Reading a nanobody interface, mutation by mutation

The target, a bacterial DUF3795 domain-containing protein: MEFKYDAYCGLYCGACGVLIANERDKLEELAKAWKVEPEKLECHGCKSETSSSFCVSCNIRSCAESKDIDFCFQCEQFPCTRLVEFKNDKYTHHSIILRNLAFIRDKGVGEWLEEQRIRWSCPSCGERFSWYDEICKKCGRKLHNCVNDLKTVQHFEKTEGEPQ

The starting nanobody: EVQLLESGGGLVQPGGSLRLSCAASGRVSRINHGAWFRQAPGKERELVSEIYNDYSTNYADSVKGRFTISRDNSKNTLYLQMNSLKPEDTAVYYCNALVVQFSFELEYWGQGTLVTVSS

Structure prediction before any mutation:
Amino acid sequence: MEFKYDAYCGLYCGACGVLIANERDKLEELAKAWKVEPEKLECHGCKSETSSSFCVSCNIRSCAESKDIDFCFQCEQFPCTRLVEFKNDKYTHHSIILRNLAFIRDKGVGEWLEEQRIRWSCPSCGERFSWYDEICKKCGRKLHNCVNDLKTVQHFEKTEGEPQ
Amino acid sequence: EVQLLESGGGLVQPGGSLRLSCAASGRVSRINHGAWFRQAPGKERELVSEIYNDYSTNYADSVKGRFTISRDNSKNTLYLQMNSLKPEDTAVYYCNALVVQFSFELEYWGQGTLVTVSS
């Protein structure tokens, strides 16, 4: 089965910890740690025939499929309320999706996928890492992950909060 | 296995203060999003306050100015400082958090801690 790393919403599935576990034959290890059935963690990407139970009910995916589009920027209502709410929700790795979609629109998905492959590789040793990894599992280097990206993204409709 | 453990509830007089704590135990690298919910008897659970990864916050109108949410990732703990407490604040308070574990954000709920505001 072939892995697919692009998503309708602009996520890069190649940085998803669940997908990486699929590619590295580490599903049983992950399933044991999370105490779930390994079958619920099978995933080859958002656009593949096999996606995890975390993605099966995604309303952005089902919307894009019903419209027969490859990316949300191809929709006449882009960026729609659903997509903006997804970008701004409590899950940090969603925050960059509009920047990703703009890149794909301007440069094409092929160039974007190569840029993302490099982006989610350790700059010291090339080891692939996922959205929330803080240190490289191979060489110990501190990584620039999706939490660090959040500091560069403008937040729509959010009020200022006080840091601790 | 990750657990969220609330503490700091109890009985307090109107106008008093309490500080709730919610510690994430287990193999946790950090807490990203944190929230406090409450549920009074016979009512639906409602959001009280939340804190995002960038430290921005949101408060229910009924508690704004009286309650303060905070997060300390050196201890993997969320706090809710509750001042000027009213009988209407009586409820079970639940901690909710997105916790980073094995390179993924996972949502957890605490078991709840009772706050009673009464003379």

The site combines a nonpolar patch around the target's L30, A33, W34 and F54 with a stretch running through K90, Y91 and T92, flanked by Y132. The nanobody's CDR3 loop covers much of this, while CDR2 reaches the target's V147 and L150. Residues are numbered sequentially along each chain, not by an antibody scheme, and mutations are always in the binder. Every structure and effect here is computed, not measured.

Each round mutates the working design, meaning the best so far, and is compared with it.

1. Problem: In CDR2, S56 has no lasting contact, while S103 in CDR3 hydrogen-bonds to the target's S130 and D133. What do S56D and S103E do? Solution: Predicted binding is weaker, and the model cannot place the binder reliably. A glutamate near the target's D133 may be repelled, though either mutation could be responsible.

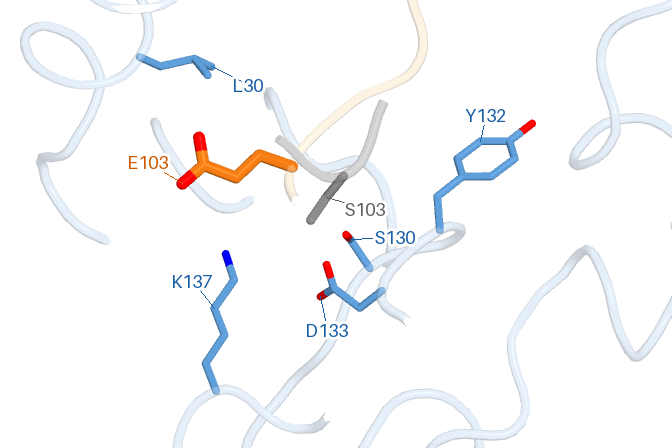
S103E, laid onto the earlier pose near the target's S130 and D133, with the old side chain gray, the new one orange and target residues blue. These views use one predicted model apiece and draw its polar contacts as dashes; the description keeps to bonds found in a majority of the models.

2. Problem: F102 in CDR3 lies against the target's L30, A33 and W34. How does F102M fare? Solution: It is predicted to bind more tightly and becomes the working design. M102 rests on the target's A33 alone, so the contacts do not explain the gain. A flexible, still nonpolar chain may simply fit more easily than a ring.

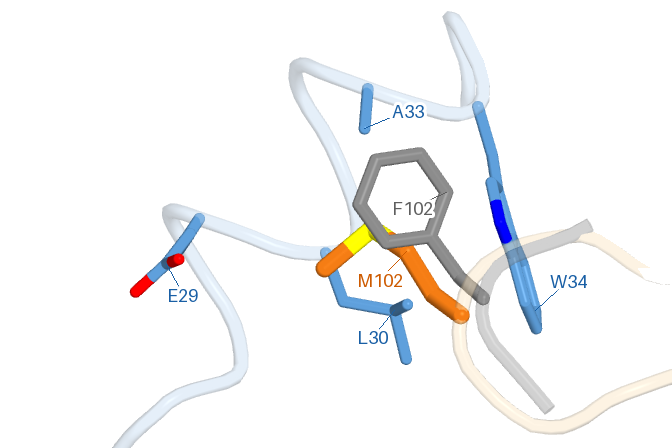
F102M beside the target's E29, L30, A33 and W34.

3. Problem: N32 in CDR1 grazes the target's T92, Y132 and V147, and Y52 in CDR2 leans on its K90. What follows from N32W with Y52W? Solution: Predicted affinity is much lower, with no dependable binding geometry. Two bulky indoles may crowd the interface, but their effects cannot be separated here.

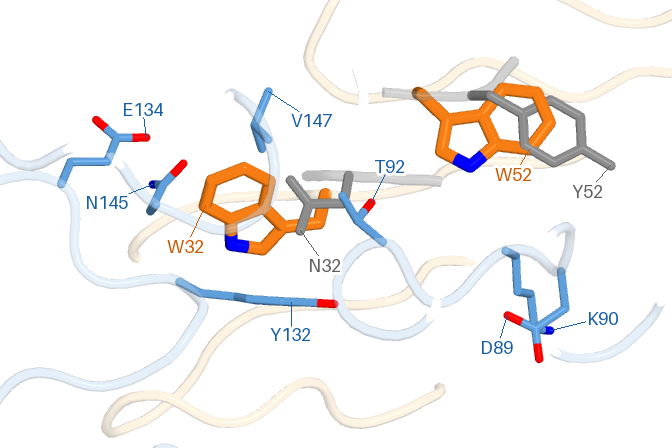
N32W and Y52W near the target's K90, T92, Y132 and V147.

4. Problem: In CDR3, F104 nestles against the target's V18, W34 and F54, and E107 forms a salt bridge with its K90. What about F104G and E107I? Solution: The pair is predicted to destabilize the complex greatly, leaving the arrangement uncertain. Glycine gives up the ring and isoleucine the charge, and either loss could matter.

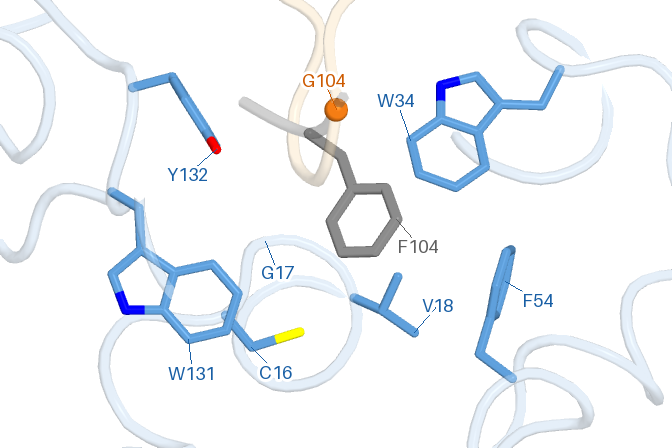
F104G among the target's V18, W34 and F54.

5. Problem: H33 in CDR1 also touches the target's K90. What happens when H33K joins F104L and E107I, at the nonpolar patch and salt bridge just described? Solution: Predicted binding is far weaker, and no trustworthy pose emerges. The target's K90 loses an acidic partner and gains a positive neighbor, which is plausibly unfavorable; leucine may also fill less space than the ring.

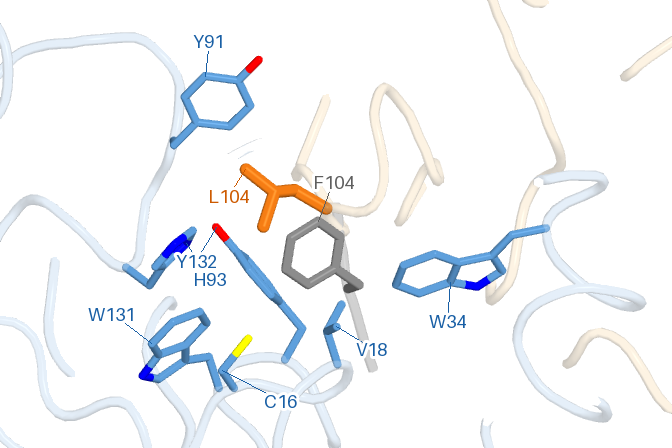
F104L near the target's V18, W34 and W131.

6. Problem: Y52 meets the target's K90, N53 in CDR2 hydrogen-bonds to its T92 and touches V147, and S103 bonds to its D133. How do Y52W, N53V and S103Y perform together? Solution: Predicted affinity is higher, and all three are carried forward. V53 sits against the target's V147 and L150, a sensible nonpolar match, while W52 and Y103 make only glancing contacts. Elsewhere, binder Q101 gains hydrogen bonds to the target's A33 and W34, and F104 reaches its W131. No single mutation can take the credit, but W52 is evidently tolerated in this setting, unlike the combination in round 3.

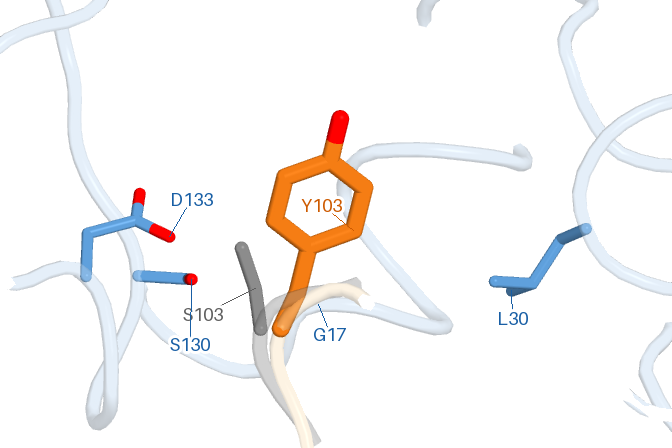
S103Y near the target's G17, L30, S130 and D133.

7. Problem: W52 skims the target's N88, D89 and K90. In CDR3, L98 lies on the target's K90 and Y91, and M102 now meets its L30, A33 and W34. What comes of W52N, L98E and M102K? Solution: The variant is predicted to bind much more weakly, with its placement unresolved. Putting charges at two nonpolar contacts is a likely cause, since charged groups are costly to strip of water.

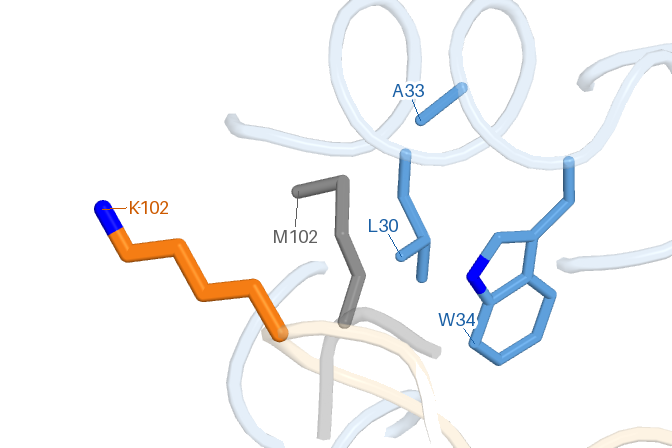
M102K, laid onto the earlier pose beside the target's L30, A33 and W34.

8. Problem: From the same contacts around the target's K90, what do W52K and L98E yield with M102 left alone? Solution: Predicted affinity again falls sharply, and the model finds no convincing fit. Keeping M102 is not enough, which casts suspicion on L98E or the loss of W52.

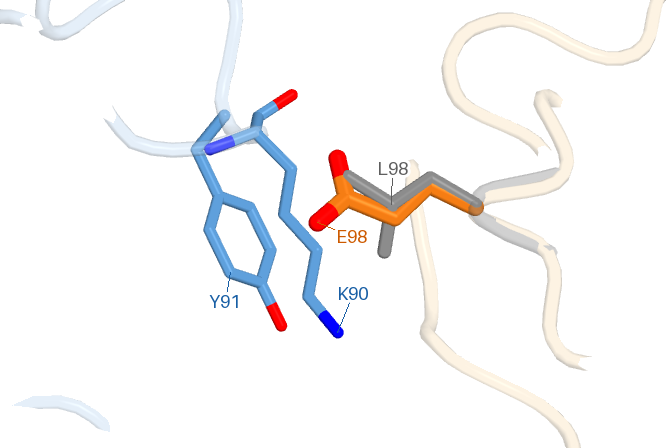
L98E, laid onto the earlier pose by the target's K90 and Y91.

9. Problem: H33 and L98 both touch the target's K90. What is the effect of making both acidic, with H33D and L98E? Solution: This is predicted to destabilize the complex severely, and the pose is unreliable. L98E is common to three large predicted losses, although never tested alone. The lysine's hydrocarbon stem and the neighboring Y91 ring of the target probably call for nonpolar cover here.

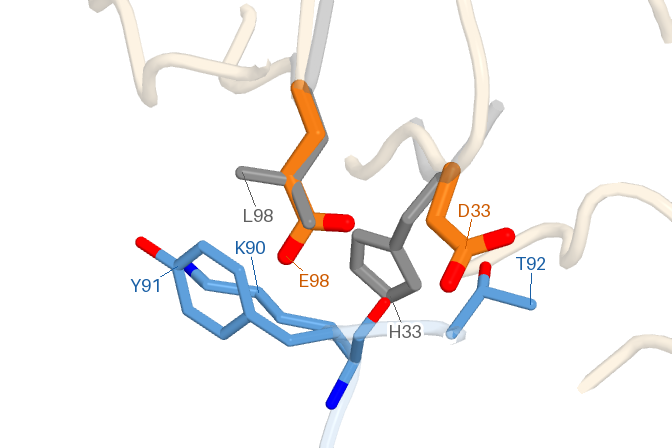
L98E and H33D, laid onto the earlier pose near the target's K90, Y91 and T92.

10. Problem: F104 now contacts the target's W34, F54, H93 and W131. Its CDR3 neighbor E105 lies against the target's Y91 and Y132 and hydrogen-bonds to T92 and Y132. How do F104Y and E105Y fare? Solution: Predicted binding is much weaker, with no well-defined complex. The added hydroxyl at 104 may be unwelcome among the rings, or tyrosine at 105 may disrupt the hydrogen bonds.

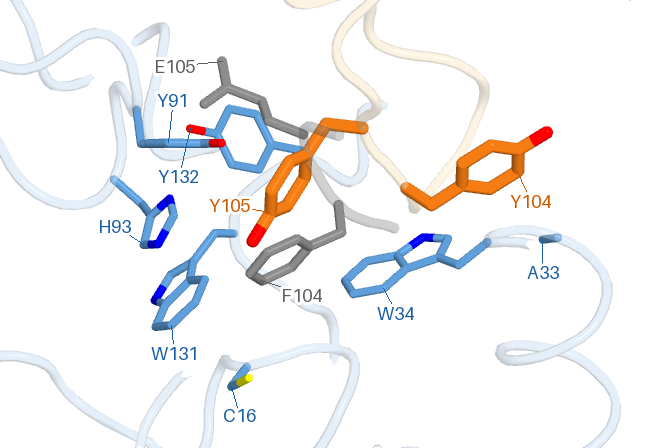
E105Y and F104Y among the target's W34, Y91, H93, W131 and Y132.

11. Problem: H33 rests on the target's K90, and L98 on its K90 and Y91. What do H33Y and L98M bring? Solution: The pair is predicted to stabilize the complex and enters the working design. Both residues keep their partners, so any explanation is tentative: a larger ring and a pliable nonpolar chain may cover the lysine's stem better.

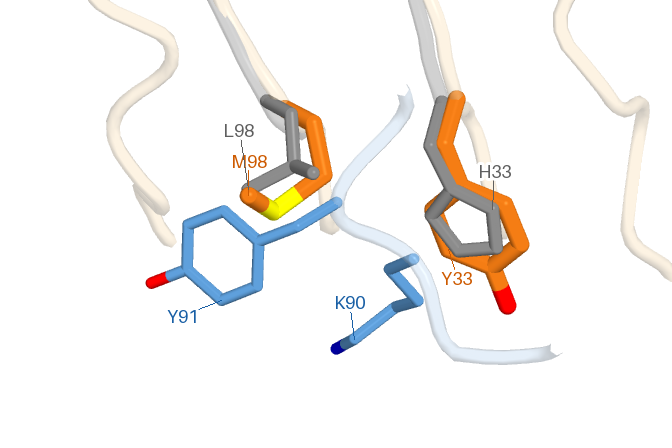
L98M and H33Y against the target's K90 and Y91.

12. Problem: E105 still hydrogen-bonds to the target's T92 and Y132 and touches its Y91. What does shortening it with E105D do? Solution: Predicted affinity is essentially unchanged, and E105 stays. D105 retains only a contact with the target's Y132. Those hydrogen bonds thus seem less essential than they look, at least while an acid remains.

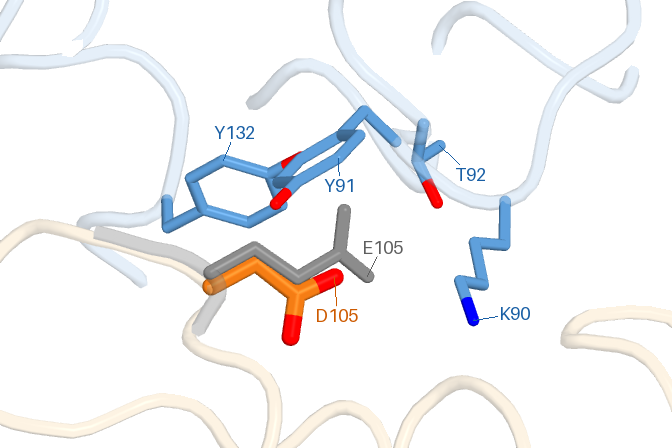
E105D near the target's Y91, T92 and Y132.

13. Problem: Q101 in CDR3 bonds to the target's A33 backbone and, through its own backbone, to W34. F104 and E105 keep the contacts seen in round 10. What results from Q101V, F104L and E105Y? Solution: The variant is predicted to bind far more weakly. V101 has no stable partner, and L104 meets the target's G17, L30 and W34, leaving F54, H93 and W131. Y105 bonds to the target's K90 backbone in place of T92 and Y132. Binder M102 and L106 also lose contacts, suggesting that the loop sits differently.

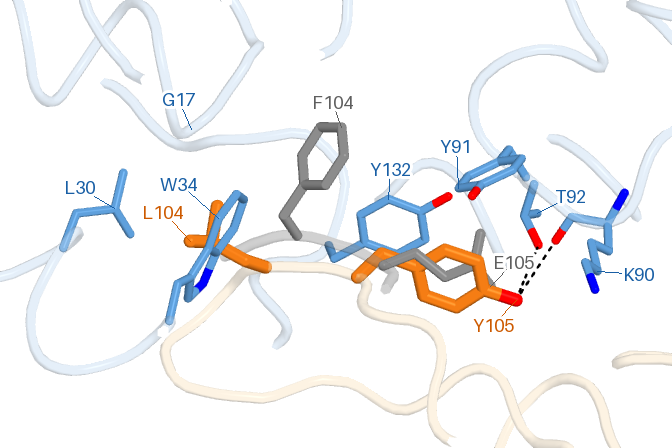
F104L and E105Y near the target's L30, W34, K90, Y91 and Y132.

14. Problem: R30 in CDR1 only brushes the target's E134, while Y103 now touches and hydrogen-bonds to its K137. What about R30L with Y103R? Solution: Predicted affinity is far lower, and the binder's position is uncertain. Arginine may be repelled by the target's K137, though losing the charge near its E134 could contribute.

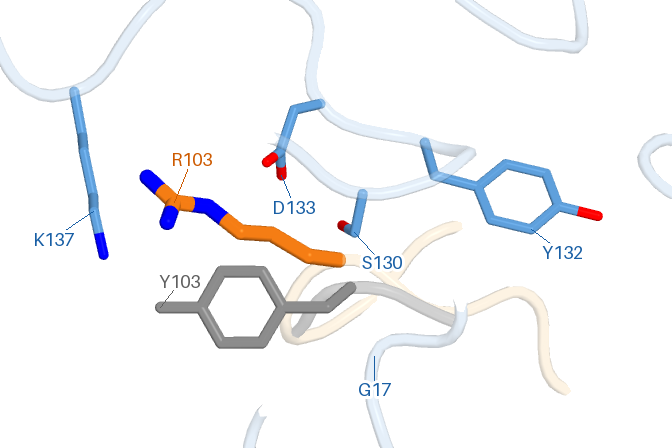
Y103R near the target's S130, D133 and K137.

15. Problem: V53 lies on the target's V147 and L150, and Y103 on its K137. How do V53N and Y103G compare? Solution: Predicted binding is weaker. N53 keeps only the target's L150, and G103 hardly reaches its S130, Y132 and D133. Binder Q101 loses its hydrogen bonds and F104 its contact with the target's H93, so a floppier CDR3 may be partly responsible.

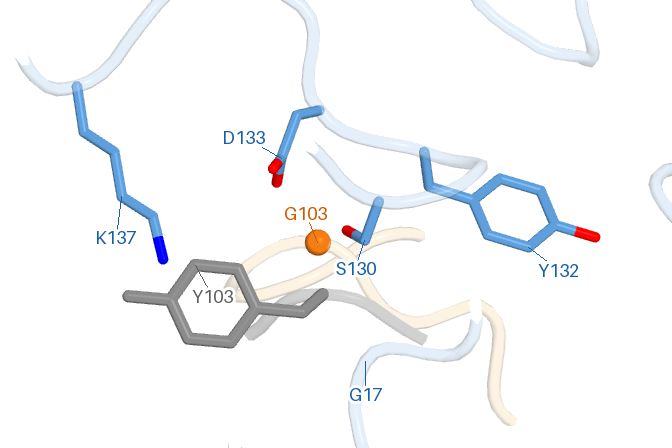
Y103G near the target's S130, Y132, D133 and K137.

16. Problem: D54 in CDR2 now lacks a consistent partner, and Q101 bonds to the target's A33 and W34. What do D54N and Q101V do? Solution: The design is predicted to bind more tightly, and both are kept. V101 preserves the backbone bond to the target's W34 and adds nonpolar contact with it, while N54 lightly touches its L150 and F156. Either could help, and the predicted loss in round 13 now looks more attributable to F104L or E105Y.

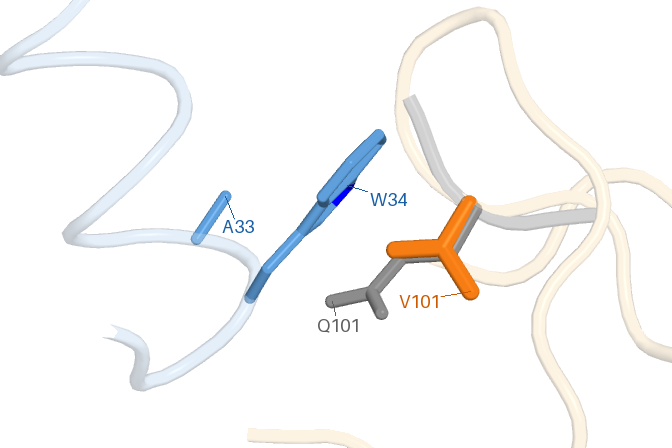
Q101V beside the target's A33 and W34.

17. Problem: V53 covers the target's V147 and L150, and N54 grazes its L150 and F156. What follows from V53N and N54W? Solution: Predicted affinity is much lower. W54 spreads over the target's V147, L150 and K151, and binder R30 gains a salt bridge to its E134. However, N53 scarcely reaches the target's V147, and W52 loses its contact with D89. The indole may displace its neighbors, and the new contacts evidently do not compensate.

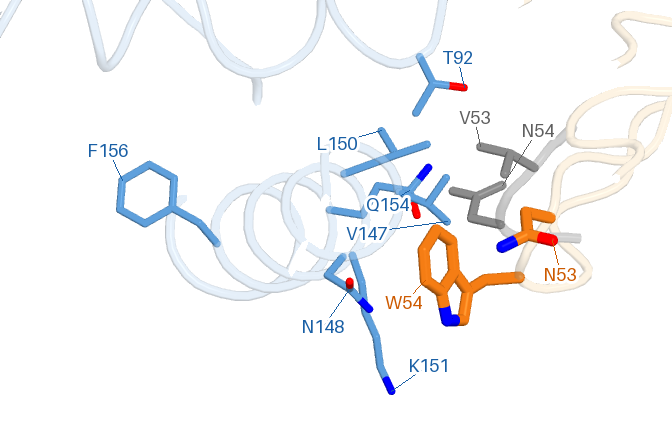
N54W and V53N near the target's V147, L150, K151 and F156.

The best design is the one from round 16, carrying H33Y, Y52W, N53V, D54N, L98M, Q101V, F102M and S103Y. It is predicted to bind far more tightly than the start, with moderate confidence in the modelled interface.

Its sequence: EVQLLESGGGLVQPGGSLRLSCAASGRVSRINYGAWFRQAPGKERELVSEIWVNYSTNYADSVKGRFTISRDNSKNTLYLQMNSLKPEDTAVYYCNAMVVVMYFELEYWGQGTLVTVSS

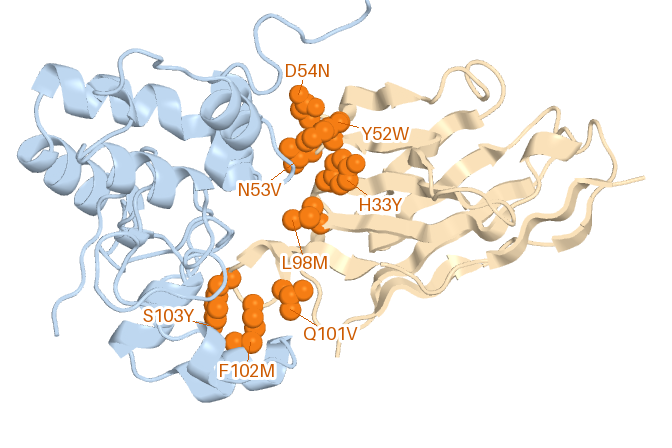
The final complex, with the target pale blue, the binder pale orange and the side chains that differ from the start as orange spheres.

What does this target want? Most mutations came in groups, so its preferences are inferences. The predictions favor phenylalanine at binder position 104, among the target's C16, W34, F54, H93 and W131; every variant replacing it has much weaker predicted binding. Nearby, they favor methionine at 102, against the target's E29, L30 and A33, and accommodate valine at 101, against its W34.

Around the target's K90 and Y91, they favor aromatic or nonpolar cover from binder Y33, W52 and M98, with E107 supplying the opposite charge. At 105, either acid serves beside the target's Y132. Valine at 53 suits the target's V147 and L150. Tyrosine at 103 and asparagine at 54 belong to the favored combinations, though neither has a firm contact in the final model.

The predictions disfavor combinations that put charge at 33, 98, 102 or 103, remove the acid at 105 or 107, return 53 to asparagine, or place tryptophan at 32 or 54.